User: A phenylalanine in a loop stands out at this site, beside a strand and a helix of the target, a barstar family protein from an unclassified Microcella. The binder is a 75-residue minibinder.

Target: MHLLPPDEVRLVRGAQCKTRAGLFNEFSAALQFPWYFGHNWDAFDECLHDVGEWMIEAKSLTVVISESSMLLTDEESESEFHVFTRIMRRVVRFDAAESEWLGQNFAHFVPLSLVLIESADKIEGVSNRWTSSGP

Starting binder: SPDYILVLVLPPIEVDEDEDEDEEEEEVEVDIERVKEKVSKALGVDDESLEIVQVRVRKDGKRIDILVVFYRREQ

Co-folded model of the target and the binder:
């Protein structure tokens, strides 16, 4: 029992996301993507955008990625990581009161925040990788 | 290891581009205390265990990305 709906926190294990397939499996399990999730970037984008359709009582959602330096490091090129970060930057909203998303989804909006965790010796690399995104 | 480094990728903020382009110098204000509160709550740690190390602001065309780096002490 809670006086207010809780903020949802979901852990994504970066070590399980070294490949695209692993990332889709890990996110699908952690965020409970619906059965029709197609395991491709467009479907991933859509499901992240629409999490409020099944997290109907969530006030907000924080995705915590552990070992975040490992994301997509087994892919052949950095292009997959750039697609991933582009999607995340589009769907992440810190402030629910600033809801541009209501213009697109009318049923239930859940602001999504992203927390990236790493050790001290790797955190600068993670920071640079996220801020230096290529084209 | 005694300390954790936490990196938070804040939501990008779209700047208004409809206007004159001289307003590119629009300063983005980050509510650091609110970010710290959200992170501490999500991780189940005390606010005092998080120290702000860095705030990175990156403008990518019409989008502003904010990355706040926290240093976590665990004791």
């Amino acid at each position: 029992m809670h006086l207010l709906p809780p903020d949802e926190v979901r852990l994504v294990r970066g070590a399980q996301c070294k490949t695209r397939a692993g990332l889709f499996n890990e996110f699908s399990a952690a965020l409970q993507f619906p059965w029709y999730f197609g395991h491709n970037w467009d479907a991933f984008d859509e499901c992240l955008h629409d999490v409020g359709e099944w997290m109907i009582e969530a006030k907000s959602l924080t995705v915590v990625i552990s070992e975040s330096s490992m994301l997509l490091t087994d892919e052949e090129s950095e292009s997959e990581f750039h697609v991933f970060t582009r999607i995340m930057r589009r769907v992440v909203r810190f402030d629910a009161a600033e809801s541009e998303w209501l213009g697109q989804n009318f049923a239930h909006f859940v602001p999504l925040s992203l927390v990236l965790i790493e050790s001290a010796d790797k955190i600068e690399g993670v920071s640079n990788r996220w801020t230096s995104s290529g084209p | 290891s005694p300390d954790y480094i936490l990196v938070l990728v804040l939501p990008p903020i779209e700047v208004d581009e409809d206007e004159d382009e001289d307003e590119e110098e629009e300063e983005v204000e980050v509510d650091i205390e609110r970010v710290k509160e959200k992170v501490s709550k999500a991780l189940g740690v005390d606010d005092e265990s998080l120290e702000i190390v860095q705030v990175r602001v990156r403008k990518d065309g019409k989008r502003i990305d904010i990355l706040v780096v926290f240093y976590r002490r665990e004791q």

How are swaps judged?

Model: Every structure and outcome is computed by comparing modelled interfaces, not measured. Each step is compared with the template, the best design so far. Initially, the binder's first strand pairs with target L114, L116 and E118, its helix covers target F94, and its other strands face the target's S127 helix.

User: Does R56→K make this a weaker binder?

Model: No, predicted binding is about unchanged. On the binder's second strand, lysine loses arginine's salt bridge to target E124 but keeps hydrogen bonds to S127 and N128, which may matter more. The template stays.

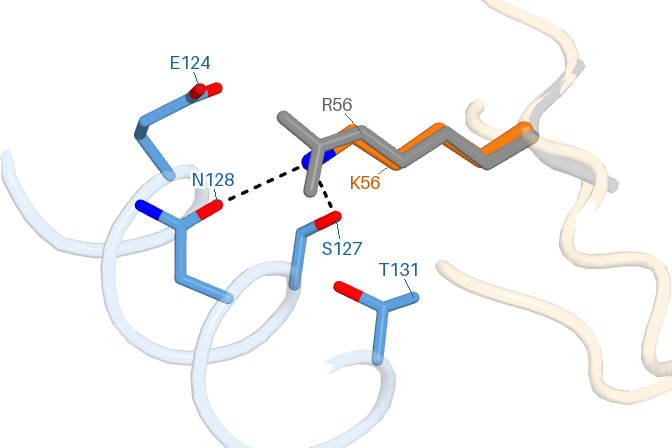
R56→K near target E124, S127 and N128, with the old side chain gray, the new one orange and target residues blue. Dashes in these pictures mark polar contacts in a single prediction; the text goes by what most predictions agree on, which may be fewer bonds.

User: Is binding gained or reduced with R56→G?

Model: Reduced, in the prediction. Glycine gives up both the salt bridge and the hydrogen bonds, suggesting that this position needs a side chain that reaches the target helix.

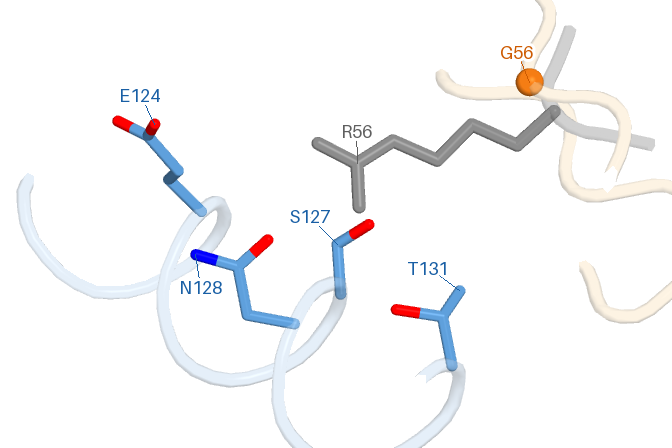
R56→G near target E124, S127 and N128.

User: What's the binding outcome of A42→I/R58→K?

Model: A predicted reduction. In the template, helix residue A42 rests on target T62, while second-strand R58 hydrogen-bonds to S133 and the T131 backbone. The variant has no reliable placement, and neither swap can be blamed individually.

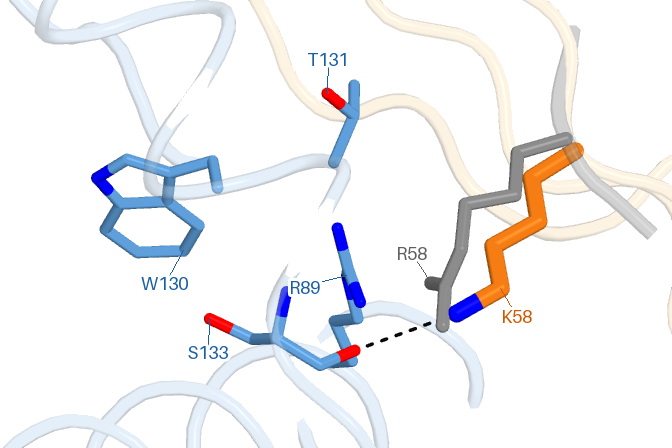
R58→K near target R89, T131 and S133.

User: Consider I5→V. Does it raise, lower or preserve binding?

Model: It lowers predicted binding. First-strand I5 lies against target A120 and I123 and shares a backbone hydrogen bond with E118. Valine only grazes I117 and E118, so the shorter side chain seems to anchor this arrangement less well.

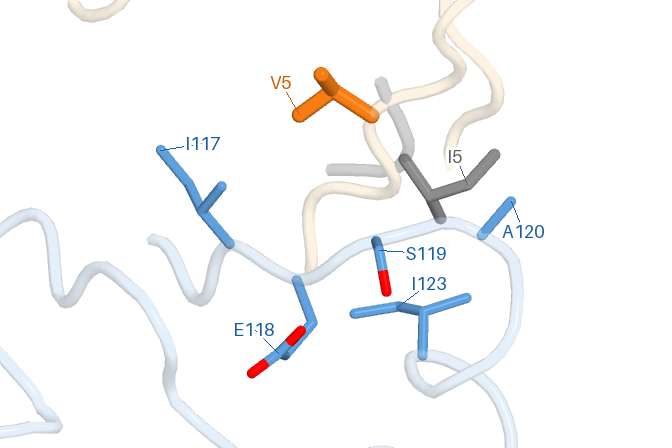
I5→V near target E118, A120 and I123.

User: Statement: L43→Y would impair recognition of the target. True?

Model: True, predicted recognition is greatly impaired. L43, on the binder's helix, sits against target V64, and with tyrosine the binder cannot be placed with confidence. A large ring with a hydroxyl may not fit this nonpolar spot.

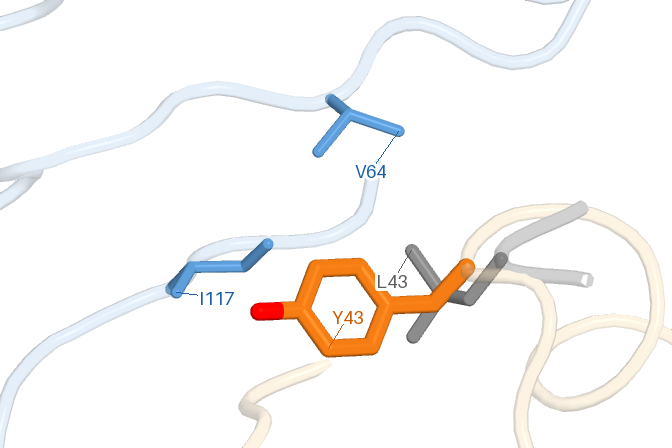
L43→Y near target V64 and I117.

User: Categorise L6→V/L10→Q: affinity-enhancing, affinity-reducing or affinity-neutral.

Model: Affinity-neutral as modelled, though the binder moves. First-strand position 6 leaves target I117 for L116 and I123, pairing with the L116 backbone. Loop position 10 leaves F94 for V92 and R93, with glutamine hydrogen-bonding to R93. New contacts apparently balance the old, and the template stays.

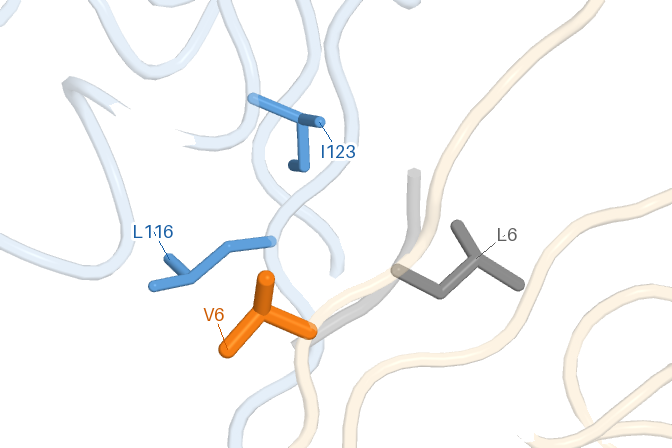
L6→V near target L116 and I123, with the old binder laid onto the new pose.

User: Does A42→V/L43→I weaken binding?

Model: Yes, it is predicted to be weaker. The original helix pair meets target T62 and V64, but the variant finds no dependable position. Both replacements branch next to the backbone, which helices tend to disfavor, though either could be responsible.

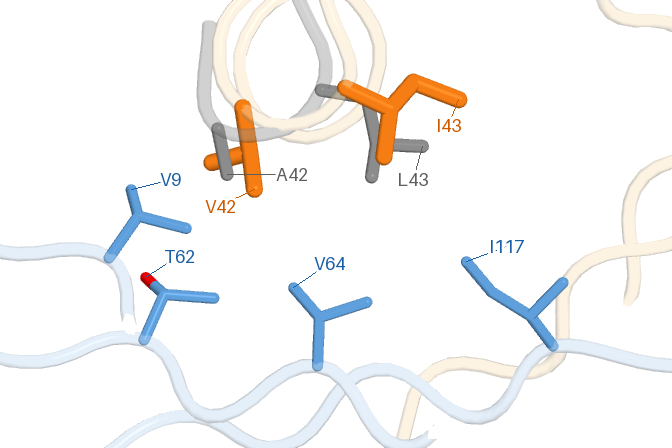
A42→V/L43→I near target V9, T62, V64 and I117.

User: Is binding gained or reduced with D3→E/D60→E?

Model: Gained, by prediction, and this becomes the template. Neither aspartate holds a lasting target contact. First-strand E3 just brushes target I117 and E118, and second-strand E60 still makes no steady contact, which explains little. Elsewhere, binder L8 gains target V92, V9 gains F94 and R56 gains T131.

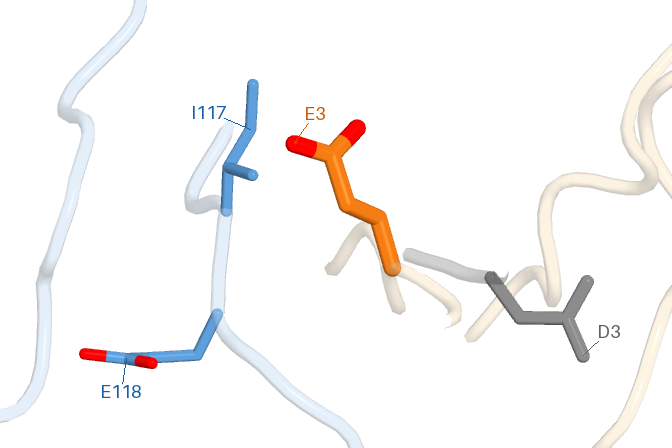
D3→E near target I117 and E118, with the old binder laid onto the new pose.

User: What's the outcome of L6→S?

Model: A reduction in predicted binding. In the new template, the first strand sits one residue along from where it starts, so L6 pairs with target L116 and also touches I123, V126 and S127. Serine pairs with E118 instead, keeping only I123 as the binder shifts. A small polar group probably cannot hold that largely hydrophobic patch.

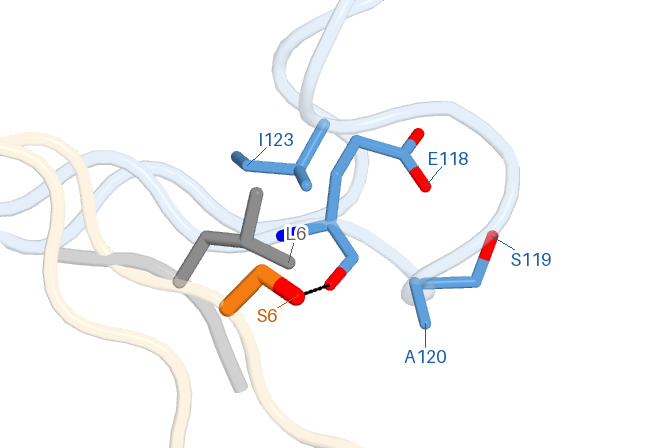
L6→S near target E118 and I123, with the old binder laid onto the new pose.

User: Consider R34→V/K38→E. Does it raise, lower or preserve binding?

Model: It lowers predicted binding sharply. On the binder's helix, R34 forms a salt bridge with target D95, while K38 lies against F94 and hydrogen-bonds to S113. The variant has no trustworthy placement. Trading two positive charges for one negative near D95 may hurt, but the swaps' effects cannot be separated.

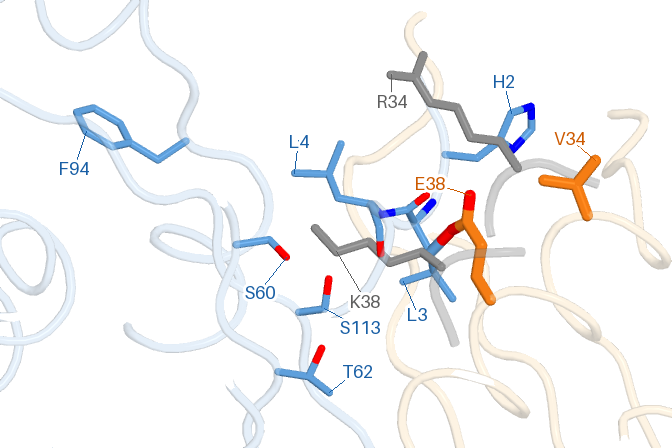
R34→V/K38→E near target T62, F94 and S113.

User: Statement: R56→M/E60→Q would impair recognition. True?

Model: True, predicted recognition is impaired. R56 now hydrogen-bonds to target S127, N128 and T131, whereas methionine only skims S127 and T131. Q60 picks up a contact with target P135. The lost hydrogen bonds are a plausible cause, though not an isolated one.

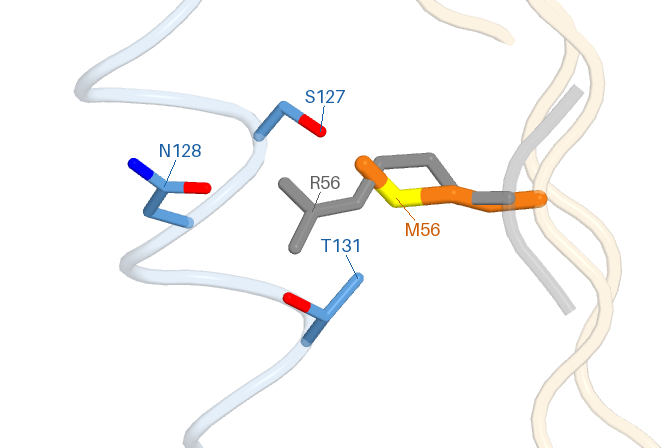
R56→M near target S127, N128 and T131.

User: How would you categorise E3→F/R56→L?

Model: Affinity-reducing, as computed. F3 only brushes target E118, and L56 cannot replace arginine's hydrogen bonds to S127, N128 and T131. Although E3→F may contribute, the variants at 56 all fit a preference for a long hydrogen-bond donor.

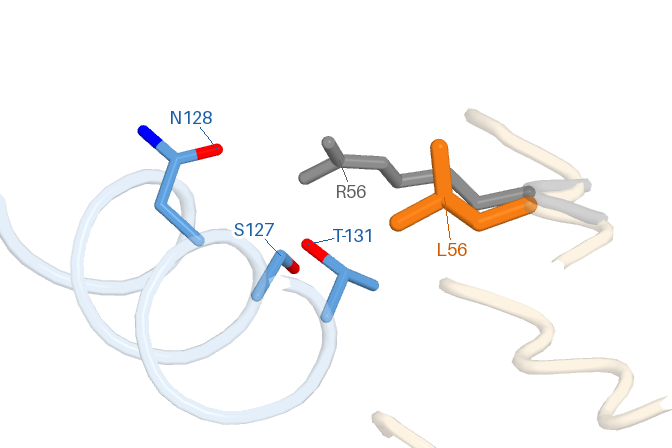
R56→L near target S127, N128 and T131.

User: Does E60→L make the binder weaker?

Model: No, predicted binding is essentially unchanged. Glutamate has no steady partner, and leucine scarcely reaches target R89, so this position seems peripheral. A few contacts change elsewhere, and the template keeps E60.

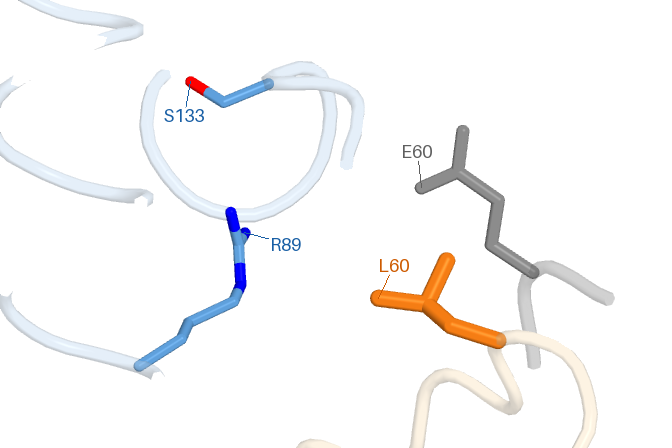
E60→L near target R89 and S133.

User: Is binding gained or reduced with P11→S?

Model: Neither; the prediction is about the same. In this template, the loop proline has no consistent target contact, and serine only grazes target V92, so little seems to be at stake. P11 stays.

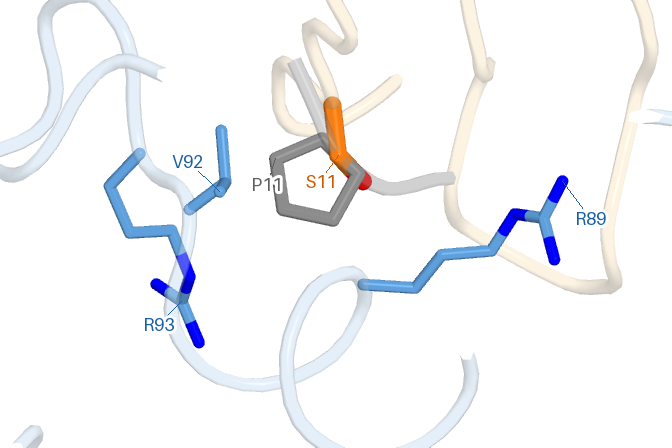
P11→S near target R89, V92 and R93.

User: What's the binding outcome of L43→A?

Model: A large predicted reduction. Leucine covers target V64, and with alanine no reliable complex emerges. Since tyrosine also fares badly, this spot appears to need a nonpolar side chain of about leucine's size.

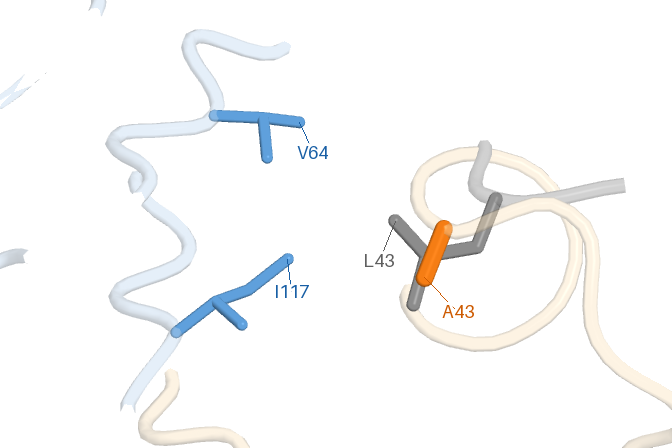
L43→A near target V64 and I117.

User: Consider P11→F/L67→K. What does it do to binding?

Model: It lowers binding in the model. F11 makes only glancing contact with target V92 and S113, while third-strand K67 loses leucine's contact with T131. The binder shifts, and K38 loses its hydrogen bond to target S113. Either added bulk or added charge could be the cause.

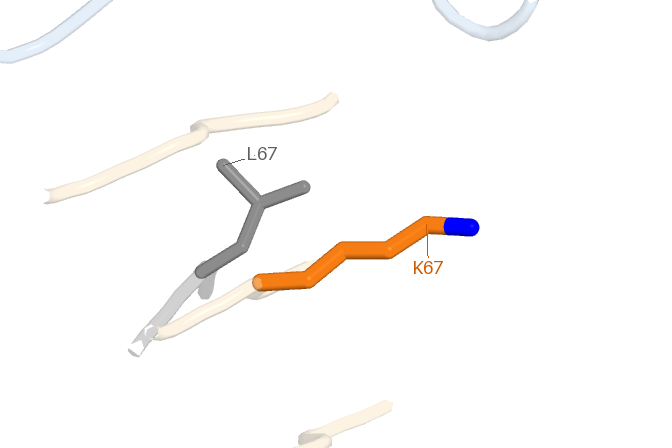
L67→K, with the old binder laid onto the new pose and no target residue close enough to draw.

User: Statement: A42→G would impair recognition. True?

Model: True, and severely, according to the prediction. Alanine rests on target T62, while glycine hardly reaches target V9. The binder shifts, losing the contacts of its L8, V9 and R34 with target V92, F94 and D95, respectively. Alanine's methyl probably both fills a small space and steadies the helix.

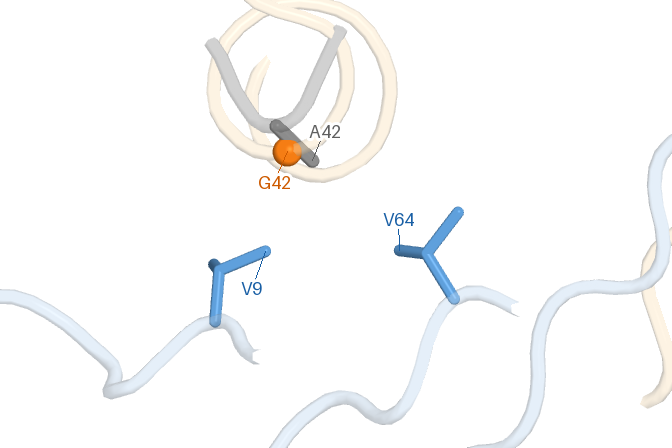
A42→G near target V9 and V64, with the old binder laid onto the new pose.

User: Categorise L10→V by its effect on affinity.

Model: Strongly affinity-enhancing in the prediction, so it becomes the template. The loop leucine only skims target R93 and F94, whereas valine settles against V92, suggesting that its compact shape fits better. Binder R58 gains contact with target R89, and V69 with I123, although R34's salt bridge and a hydrogen bond each from R56 and R58 disappear.

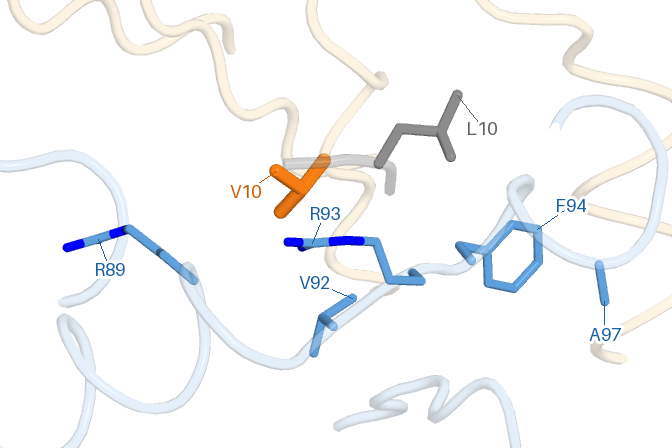
L10→V near target V92, R93 and F94.

User: Does I5→V/E14→P weaken binding?

Model: No, predicted binding holds about steady, and the template stays. I5 now only brushes target V115 and L116, and valine rests on I117. Loop position 14 has no lasting contact either way. I5→V may cost less than before because position 5 no longer anchors the strand at I123, though E14→P could also contribute.

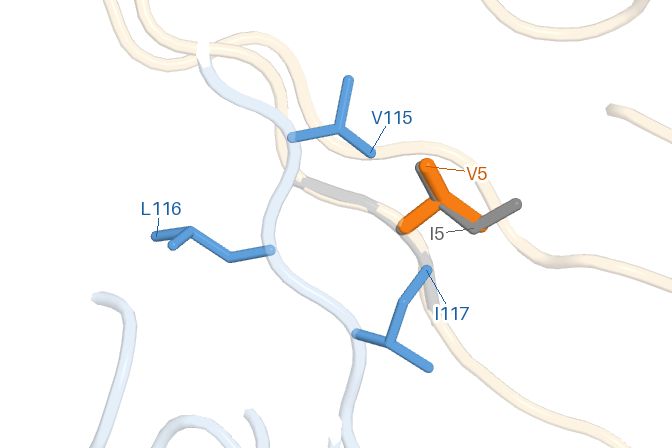
I5→V near target V115, L116 and I117.

User: Which design is best overall?

Model: The one carrying D3→E/L10→V/D60→E. It is predicted to bind far better than the start, with a confidently modelled interface.

Final binder: SPEYILVLVVPPIEVDEDEDEDEEEEEVEVDIERVKEKVSKALGVDDESLEIVQVRVRKEGKRIDILVVFYRREQ

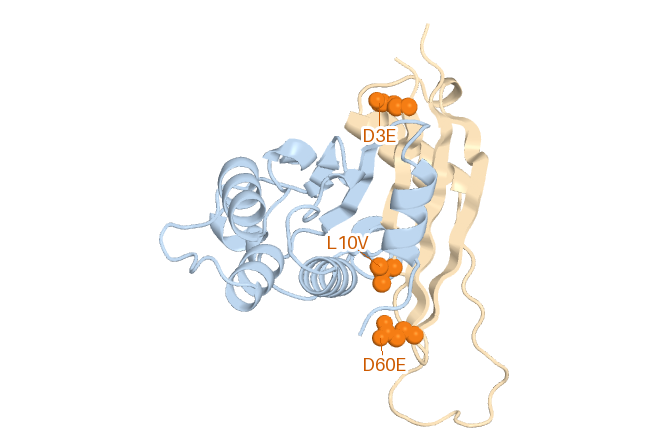
The final complex, with the target pale blue, the binder pale orange and side chains that differ from the start as orange spheres.

User: What does this target want from a binder?

Model: The predictions favor a strand that pairs its backbone with the target's, as binder Y4, L6 and L8 do with E118, L116 and L114. It should offer nonpolar side chains: one at 6 for target L116 and I123, L8 for M88 and V92, and a compact valine at 10 for V92. Binder V7, V9, V35, K38 and V39 surround target F94.

The binder's helix appears the least forgiving part, favoring alanine at 42 against target T62 and leucine at 43 against V64. Position 56 suits a long hydrogen-bond donor, arginine or lysine, near target N128. Close by, binder L67 covers target W130 and T131, and D65 forms a salt bridge with R89. Positions 11 and 60 show some tolerance.

The predictions argue against serine at 6, glycine at 42 or 56, and alanine or tyrosine at 43. Less certainly, because these come in paired swaps, they disfavor bulkier residues at 42, nonpolar ones at 56, lysine at 67 and removing the positive charges at 34 and 38.